The target was an ABM domain-containing protein from Alphaproteobacteria.

Target sequence: MICRYAFFVGTVREGMDEAMRDYVMETMLPLWRRFDGAEQVRVLFGVEQDPDGDPIPLVLAISYQDEAAMNKALESPARYEAKELLPGFFERFLDGHLLHYVMEINSFEPDRS

Starting nanobody, numbered sequentially along its chain: QVQLQESGGGLVQPGGSLRLSCAASGFTISDYYMSWVRQAPGEGREWVSGITARGGFTDYADSVKGRFTIARDNVKNTLYLLMDSLKSDDTAVYYCAKKEYDPSTDSPSPSRSWGQGTQVTVSS

In silico complex, binder last:
């Protein structure tokens, strides 16, 4: 199981935090949910961070069974539609850039006994 | 080689209408995210509206939503801003902008192309 993280690094433009979150949930998320082969789609909004860290107001985390499933999703029509929205997203909401990391997932249930 | 030329500005009364044009040369406008940005005297630039490349998805600043319409004509390679119900707060120089996008990083390019701007004055 792997996750491809998209880190939206930067400063949300003045007064745009709520508008950005609404746009992400209403306009971008429907496209991300249509990525072929995705196992789970998580949208993460920044709540708190270390004062010296780069600001990260938004993270998209999409998990896949394996790298082959991920590569298929990256070629899907929905992925290209989502990429077309990125220039407008940055111009309107975020003074920043996008970083991607692909990570192996190892998941464990917490001890409840 | 990339050139953007805005036109169609002028003096108009409150409640009036204007159509701004942005003639593009050196590139095909439907291949890029295109936007209108305005600057009032003594203020920074404010994003007004944008249109995505192939999909033609349009969006608007809250201050102009329902009053302005962005459109493009691929035959004339021209971007438009149709402005209705104009208010004194719409007085500004309006710029057409081409936003570069770096597909290798999925991030905005630092490169940006502007036109010379066209003045819109809503009489006060």
């Amino acid at each position: 199981m792997i996750c491809r993280y998209a880190f939206f690094v930067g400063t949300v433009r003045e007064g745009m935090d709520e508008a950005m979150r609404d746009y992400v949930m209403e306009t971008m998320l429907p496209l991300w949910r249509r990525f072929d082969g995705a196992e789970q789609v998580r949208v993460l909004f920044g709540v708190e961070q270390d004062p010296d860290g780069d600001p990260i107001p938004l993270v998209l985390a999409i998990s896949y069974q394996d790298e082959a499933a991920m590569n298929k999703a990256l070629e899907s029509p929905a992925r290209y539609e989502a990429k077309e929205l990125l220039p407008g997203f940055f111009e309107r909401f975020l003074d920043g850039h996008l970083l991607h990391y692909v990570m192996e997932i190892n998941s464990f249930e917490p001890d409840r006994s | 080689q990339v050139q953007l030329q805005e036109s169609g500005g002028g003096l108009v009364q409150p409640g009036g209408s204007l159509r701004l044009s942005c003639a593009a040369s050196g590139f095909t406008i439907s291949d890029y995210y295109m936007s209108w940005v305005r600057q009032a005297p003594g203020e920074g630039r404010e994003w007004v509206s944008g249109i995505t490349a192939r999909g033609g998805f349009t969006d608007y600043a809250d201050s102009v939503k329902g009053r302005f319409t962005i459109a493009r004509d691929n035959v004339k390679n021209t971007l438009y801003l149709l402005m209705d119900s104009l208010k004194s707060d719409d007085t500004a120089v309006y710029y057409c902008a081409k936003k570069e996008y770096d597909p290798s990083t999925d991030s905005p390019s630092p490169s940006r192309s502007w036109g010379q701007g066209t003045q819109v004055t809503v009489s006060s």

Every structure and binding outcome here came from prediction, and none was measured.

The first round put isoleucine in place of Tyr33 in the binder's CDR1, and predicted affinity fell sharply. The tyrosine had rested against Pro87, Gly88 and Glu91 on a target helix and formed a hydrogen bond with that glutamate. With isoleucine, the binder could not be placed reliably on the target. A short, branched side chain probably could not cover the surface as the broad ring had. The starting design remained the parent sequence, the one on which the next substitution was made.

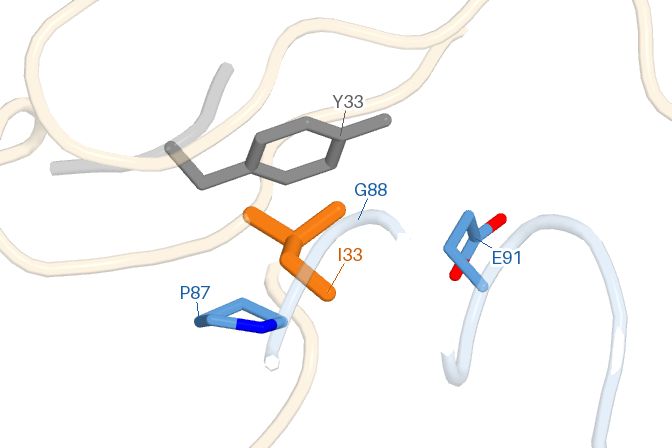
Isoleucine (orange) in place of the binder's Tyr33 (gray), with target residues Pro87, Gly88 and Glu91 in blue. Dashes in these pictures mark polar contacts in a single prediction; the description keeps to bonds found in a majority of the models.

Round two combined tyrosine in place of Phe57 in CDR2 with threonine in place of Ser107 in CDR3, and computed binding stayed about level. Tyr57 kept the contact with target Leu85 but traded Thr27 for a hydrogen bond to Glu81. Thr107 preserved the serine's hydrogen bond to the backbone of target Leu98 and also leaned on target His97. Elsewhere, the binder's Tyr33 lost its hydrogen bond to Glu91, and its Tyr101 lost contact with target Lys83. Gains and losses may have cancelled, and neither substitution was kept.

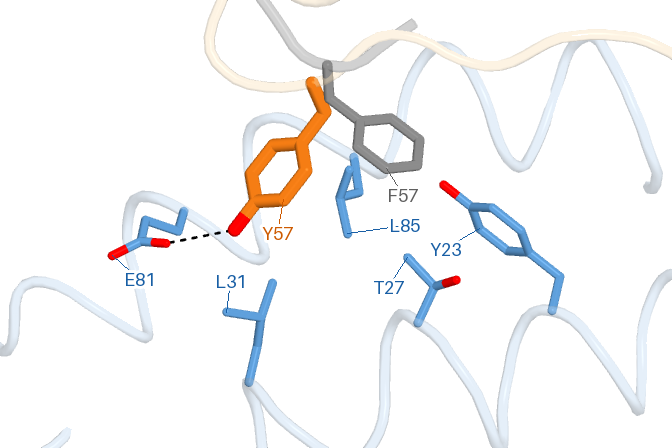
Tyrosine in place of Phe57, shown with the target's Tyr23, Thr27, Leu31, Glu81 and Leu85.

Alanine in place of Asp59, in CDR2, was predicted to impair binding in round three. The aspartate had formed a salt bridge with Arg92 on the target's helical surface. A methyl group offers an arginine no opposite charge, which plausibly explained why the variant had no dependable binding pose. Asp59 stayed.

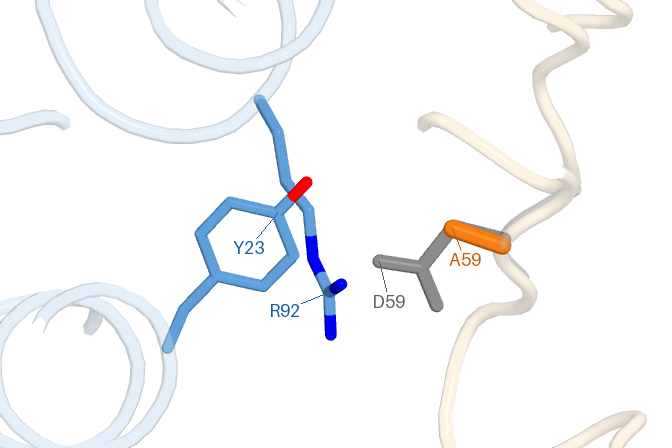
Alanine in place of Asp59, with the target's Tyr23 and Arg92.

In round four, tryptophan in place of Ser107 sent computed binding far down. The small CDR3 serine had hydrogen-bonded to the backbone of Leu98 in a target strand, whereas the variant gave no trustworthy complex. Since threonine had preserved that bond, the likely problem was fitting a bulky indole so close to the target's main chain. The substitution was discarded.

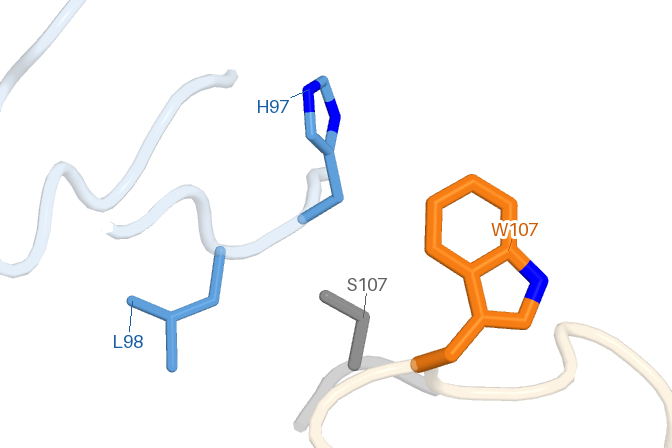
Tryptophan in place of Ser107, laid onto the parent's pose beside the target's His97 and Leu98.

Round five tried asparagine in place of Gly55 in CDR2, with little change in predicted affinity. The glycine had used its backbone to hydrogen-bond with target Glu84, and the asparagine bonded to the same residue. The hydrogen bond from binder Tyr33 to target Glu91 disappeared again without an evident net cost, suggesting that this bond was not the tyrosine's whole contribution. The parent sequence kept its glycine.

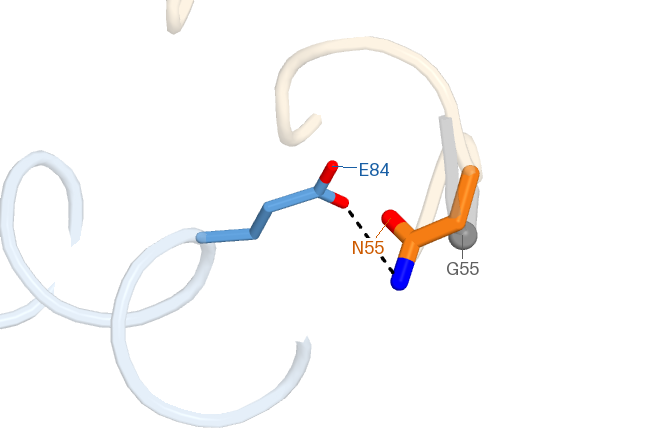
Asparagine in place of Gly55, next to target Glu84.

With aspartate in place of Ser35 in CDR1, predicted affinity decreased greatly in round six. The serine hydroxyl had hydrogen-bonded to target Glu91. Aspartate would be expected to remove that donor and set one negative charge against another, and no reliable pose emerged. Ser35 was retained.

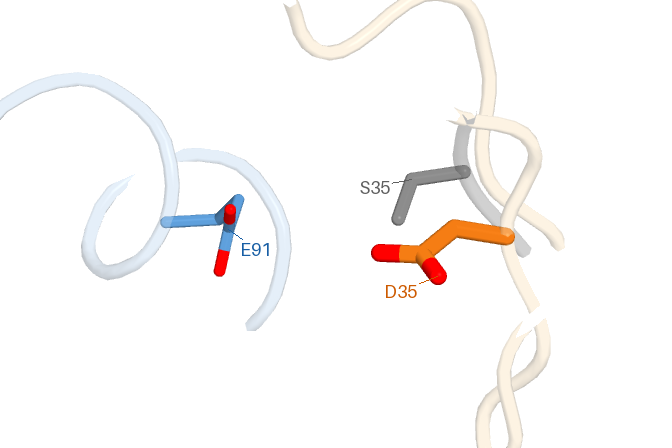
Aspartate in place of Ser35, shown with target Glu91.

Round seven paired methionine in place of Tyr33 with tyrosine in place of Arg54, and computed binding went down steeply. The pair removed both the CDR1 ring that lay over target Pro87, Gly88 and Glu91 and a CDR2 salt bridge to target Glu84, leaving the binder's position uncertain. The damage could not be divided between them, although the first round had shown that replacing Tyr33 could be enough. Both were dropped.

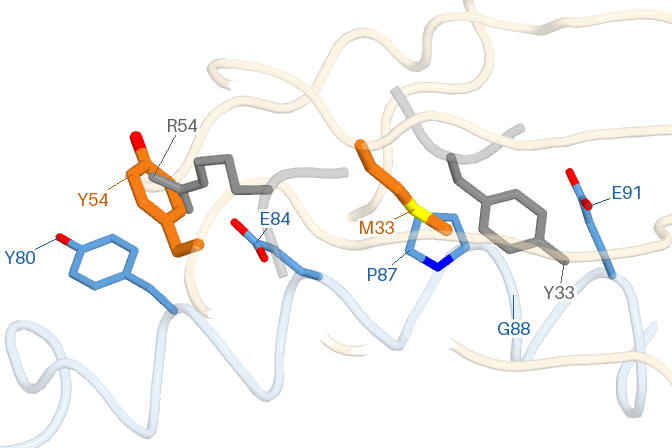
Methionine in place of Tyr33 and tyrosine in place of Arg54, with the target's Tyr80, Glu84, Pro87, Gly88 and Glu91.

Phenylalanine in place of Pro108 followed in round eight, and predicted affinity fell. This CDR3 proline had sat against target Phe90, but the variant yielded no convincing arrangement of the two proteins. Both side chains are nonpolar, so the trouble may have been phenylalanine's size or the loss of proline's restraint on the loop. The parent sequence was left alone.

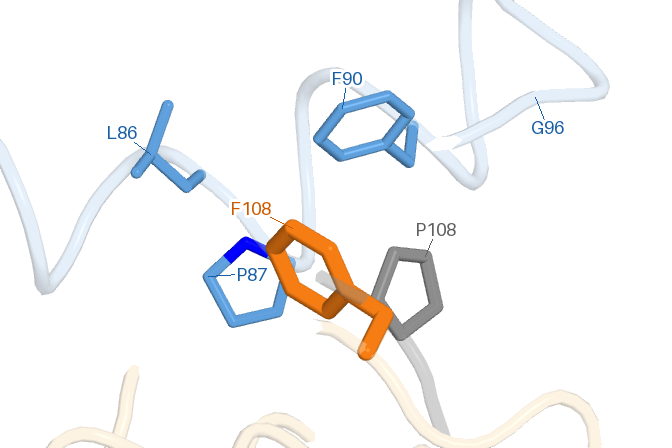
Phenylalanine in place of Pro108, among the target's Leu86, Pro87, Phe90 and Gly96.

In round nine, isoleucine in place of Asp106 in CDR3 was predicted to impair binding. The aspartate had formed salt bridges with target Arg79 and Lys83 while lying against Lys83 and His100. The variant could not be docked with confidence, consistent with a hydrocarbon side chain being a poor partner for a positively charged patch. Asp106 remained.

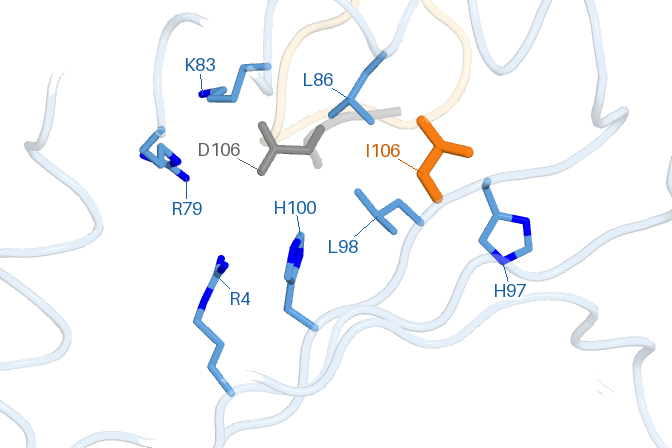
Isoleucine in place of Asp106, laid onto the parent's pose, with target residues including Arg79, Lys83, Leu86 and His100.

Round ten put isoleucine in place of Lys99 in CDR3, and predicted affinity rose. The lysine had made no lasting contact with the target. Isoleucine settled against target Glu91, and the binder's framework residue Trp47 gained a hydrogen bond to the same glutamate. Lysine might seem the natural partner for an acid, but burying a charge is costly unless it is well paired, and an uncharged packing surface apparently served better. This variant became the parent sequence.

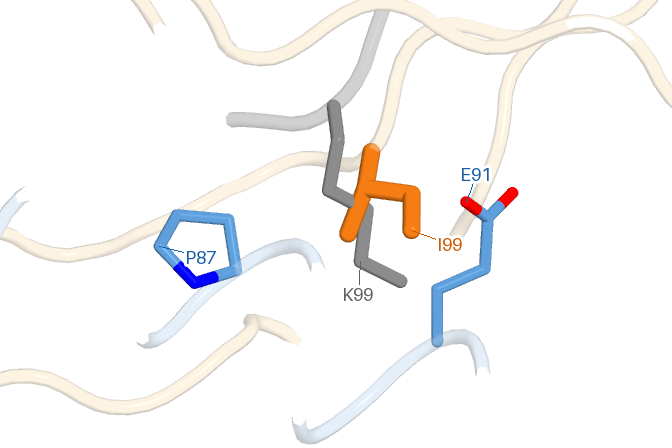
Isoleucine in place of Lys99, with the target's Pro87 and Glu91.

Lysine in place of Arg54 left computed binding essentially unchanged in round eleven. In the new parent sequence, this CDR2 arginine only grazed target Glu84. Lysine made firmer contact there, while binder Ser107 lost its hydrogen bond to the target's Leu98 backbone. The two positive side chains seemed roughly interchangeable, and arginine stayed.

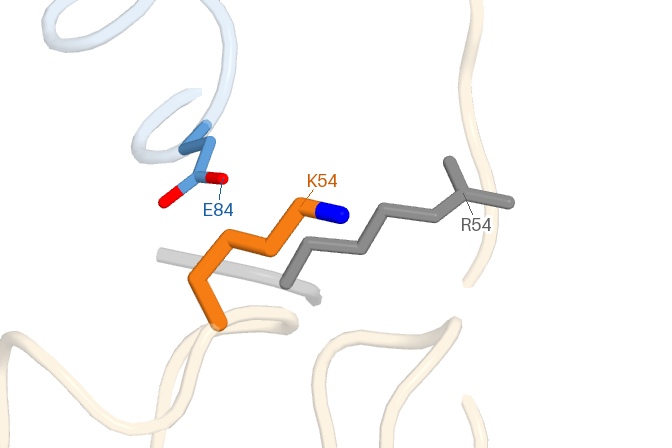
Lysine in place of Arg54, beside target Glu84.

Round twelve introduced arginine in place of Tyr101 in CDR3, and predicted affinity decreased. The tyrosine had covered target Leu86 and Pro87, whereas arginine found no stable partner. That nonpolar patch of helix probably had little to offer a flexible, charged side chain. The substitution was not carried forward.

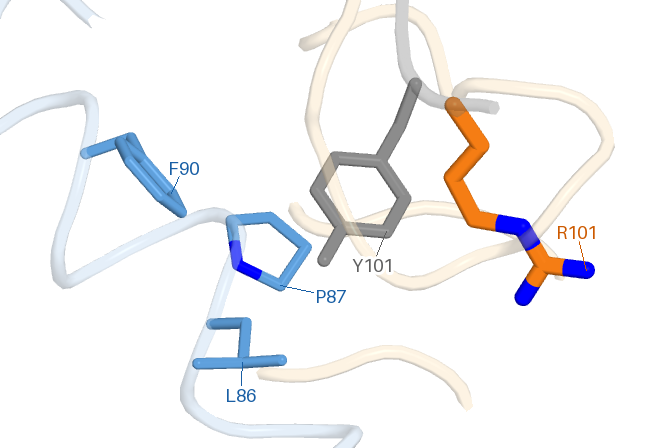
Arginine in place of Tyr101, with the target's Leu86, Pro87 and Phe90.

Arginine in place of Thr105, also in CDR3, made no appreciable difference to predicted affinity in round thirteen. The threonine had no persistent target contact, and the longer arginine merely brushed target Leu98, while binder Ser107 lost its bond to that residue's backbone. Position 105 appeared to lie at the margin of the interface, and the parent sequence kept threonine.

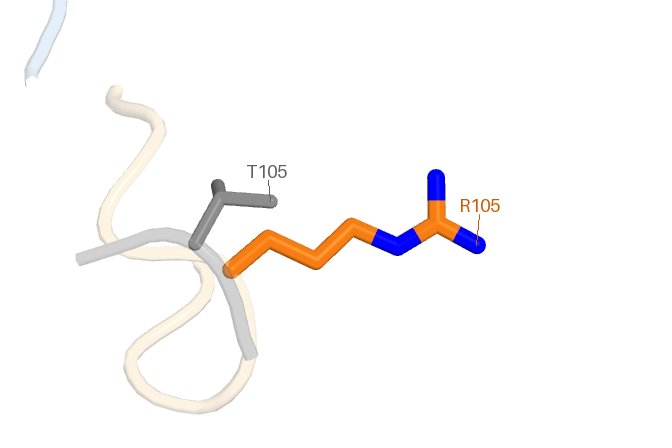
Arginine in place of Thr105, with no target residue near enough to be drawn.

In round fourteen, with tyrosine in place of Ile99, computed binding held steady. The ring maintained the contact with target Glu91 and extended to Pro87, and binder Tyr101 picked up target Phe90. These added contacts brought no clear benefit, suggesting that position 99 accepted uncharged packing residues of quite different shapes. Ile99 was retained.

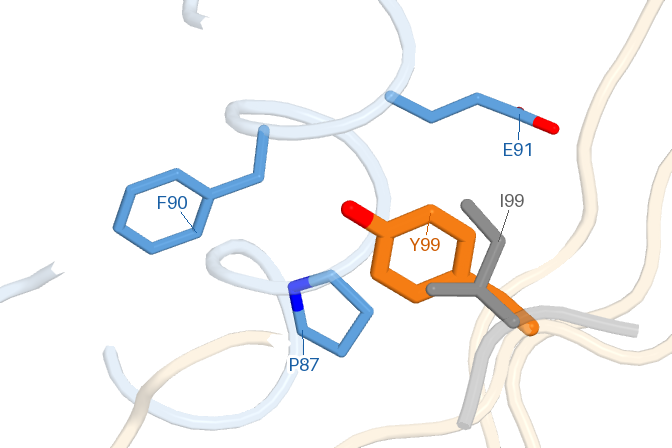
Tyrosine in place of Ile99, shown with the target's Pro87, Phe90 and Glu91.

Histidine in place of Ala97, at the base of the binder's CDR3, was predicted to improve binding in round fifteen. Alanine had scarcely reached target Glu91, but histidine lay against it and formed a hydrogen bond. The imidazole probably supplied both the reach and the polar group that the methyl lacked. The binder's Phe57 also gained contact with target Tyr23, and its Tyr101 with target Phe90. The histidine joined Ile99 in the parent sequence.

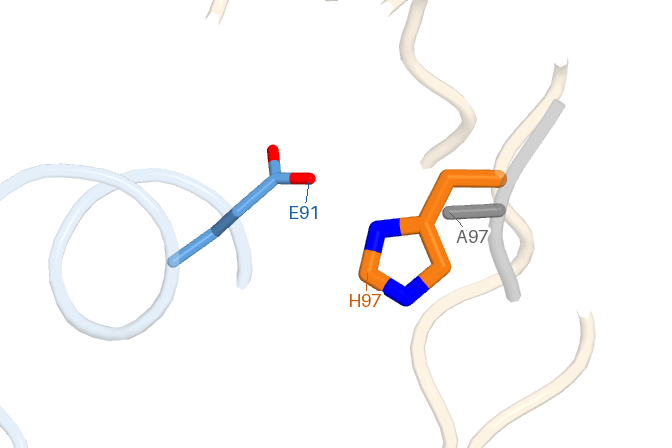
Histidine in place of the binder's Ala97, next to target Glu91.

Round sixteen tested histidine in place of Tyr33, and predicted affinity fell a long way. The smaller ring still touched target Pro87 and Gly88 and still hydrogen-bonded to Glu91, losing only its close packing against that glutamate. So modest a change in contacts did not explain the size of the fall, but keeping the hydrogen bond was evidently not enough. Tyr33 stayed.

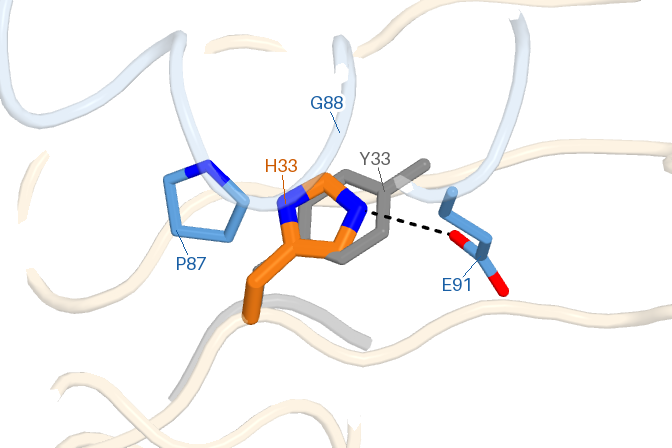
Histidine in place of Tyr33, with the target's Pro87, Gly88 and Glu91.

With threonine in place of Tyr33 in round seventeen, computed binding went down. Threonine reached only target Pro87, giving up Gly88 and Glu91. Binder Gly55 regained a backbone hydrogen bond to target Glu84, but Phe57 lost target Tyr23 and Ser107 lost its bond to target Leu98. Reduced coverage of the helix was a likely cause, though the contacts did not show why threonine cost less than histidine. The substitution was rejected.

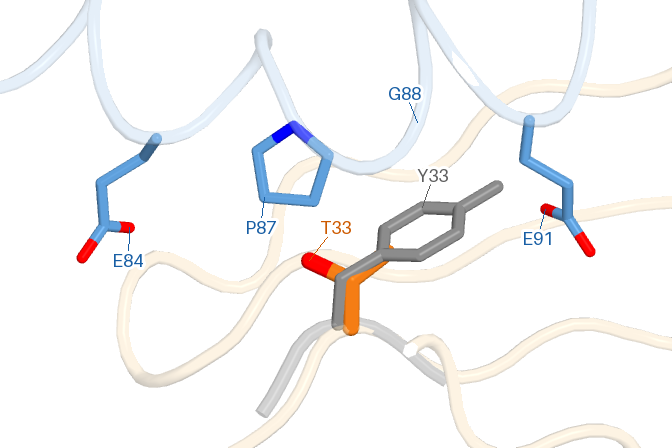
Threonine in place of Tyr33, with the target's Glu84, Pro87, Gly88 and Glu91.

Round eighteen brought isoleucine in place of Tyr101 together with asparagine in place of Arg112, both in CDR3, and predicted affinity increased. Isoleucine met the same nonpolar target residues as the tyrosine: Leu86, Pro87 and Phe90. Arg112 had formed a salt bridge with target Glu91 in the starting design but by now had no consistent contact, and neither did asparagine. Binder Asp106 gained contact with target His100. The loop may have seated better, but neither substitution was tested alone, so neither could take the credit. Both entered the parent sequence.

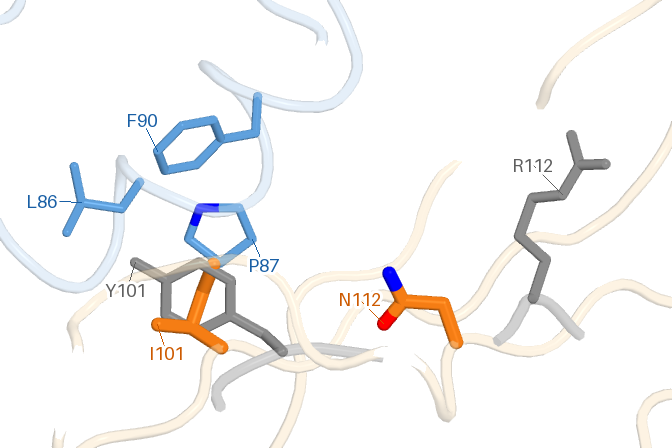
Isoleucine in place of Tyr101 and asparagine in place of Arg112, with the target's Leu86, Pro87 and Phe90.

Glycine in place of Tyr33 was predicted to impair binding severely in round nineteen. The tyrosine's contacts with target Pro87, Gly88 and Glu91 vanished, and the binder shifted, with the Gly33 backbone bonding to target Glu84. Binder Trp47 now touched target Gly88, and Thr52 met and hydrogen-bonded to target Glu81. However, Ser35 and Trp47 lost their bonds to target Glu91, and Phe57 left target Tyr23. The tyrosine thus seemed to hold the wider interface in register, and it was kept.

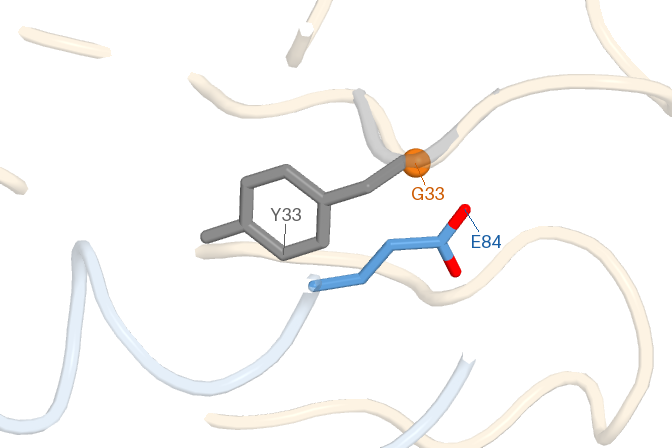
Glycine in place of Tyr33, with the parent binder laid onto the variant's pose and target Glu84 drawn.

The best design overall came from round eighteen, and its predicted binding was far better than that of the starting nanobody. It carried histidine in place of Ala97, isoleucine in place of both Lys99 and Tyr101, and asparagine in place of Arg112, and its interface was modelled with confidence.

Final sequence: QVQLQESGGGLVQPGGSLRLSCAASGFTISDYYMSWVRQAPGEGREWVSGITARGGFTDYADSVKGRFTIARDNVKNTLYLLMDSLKSDDTAVYYCHKIEIDPSTDSPSPSNSWGQGTQVTVSS

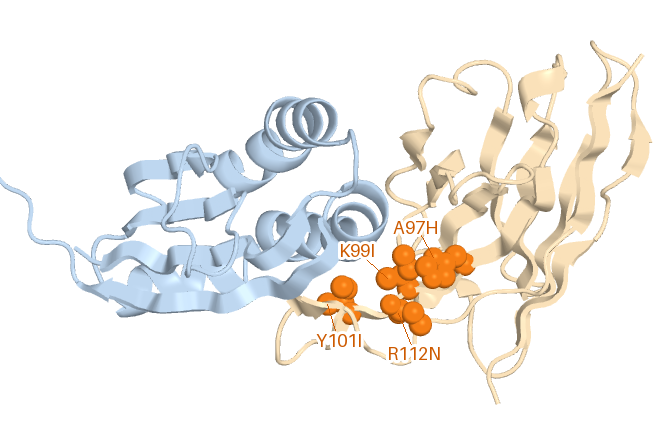
The whole final complex, with the target in pale blue, the binder in pale orange and the side chains that differ from the start as orange spheres.

Taken together, the predictions favored a binder that surrounded target Glu91 with hydrogen-bonding partners, here Tyr33, Ser35, Trp47 and the binder's His97, with an uncharged residue such as isoleucine or tyrosine alongside at position 99. Tyrosine at 33, lying over target Pro87 and Gly88, outperformed every replacement tried. The target's nonpolar patch of Leu86, Pro87 and Phe90 suited a hydrophobic side chain at binder position 101 and proline at 108, while an aromatic ring at 57 covered target Leu85.

Around that core, the predictions favored aspartate at binder position 59 facing target Arg92, aspartate at 106 facing target Arg79 and Lys83, and a small hydroxyl-bearing residue at 107 for the backbone of target Leu98. Binder positions 54, 55 and 105 tolerated the single substitutions tried. The changes to avoid, by these predictions, were replacing Tyr33, putting an acid at 35, putting a positive charge at 99 or 101, exchanging either salt-bridging aspartate for a nonpolar residue, and crowding position 107 or 108 with a large aromatic ring.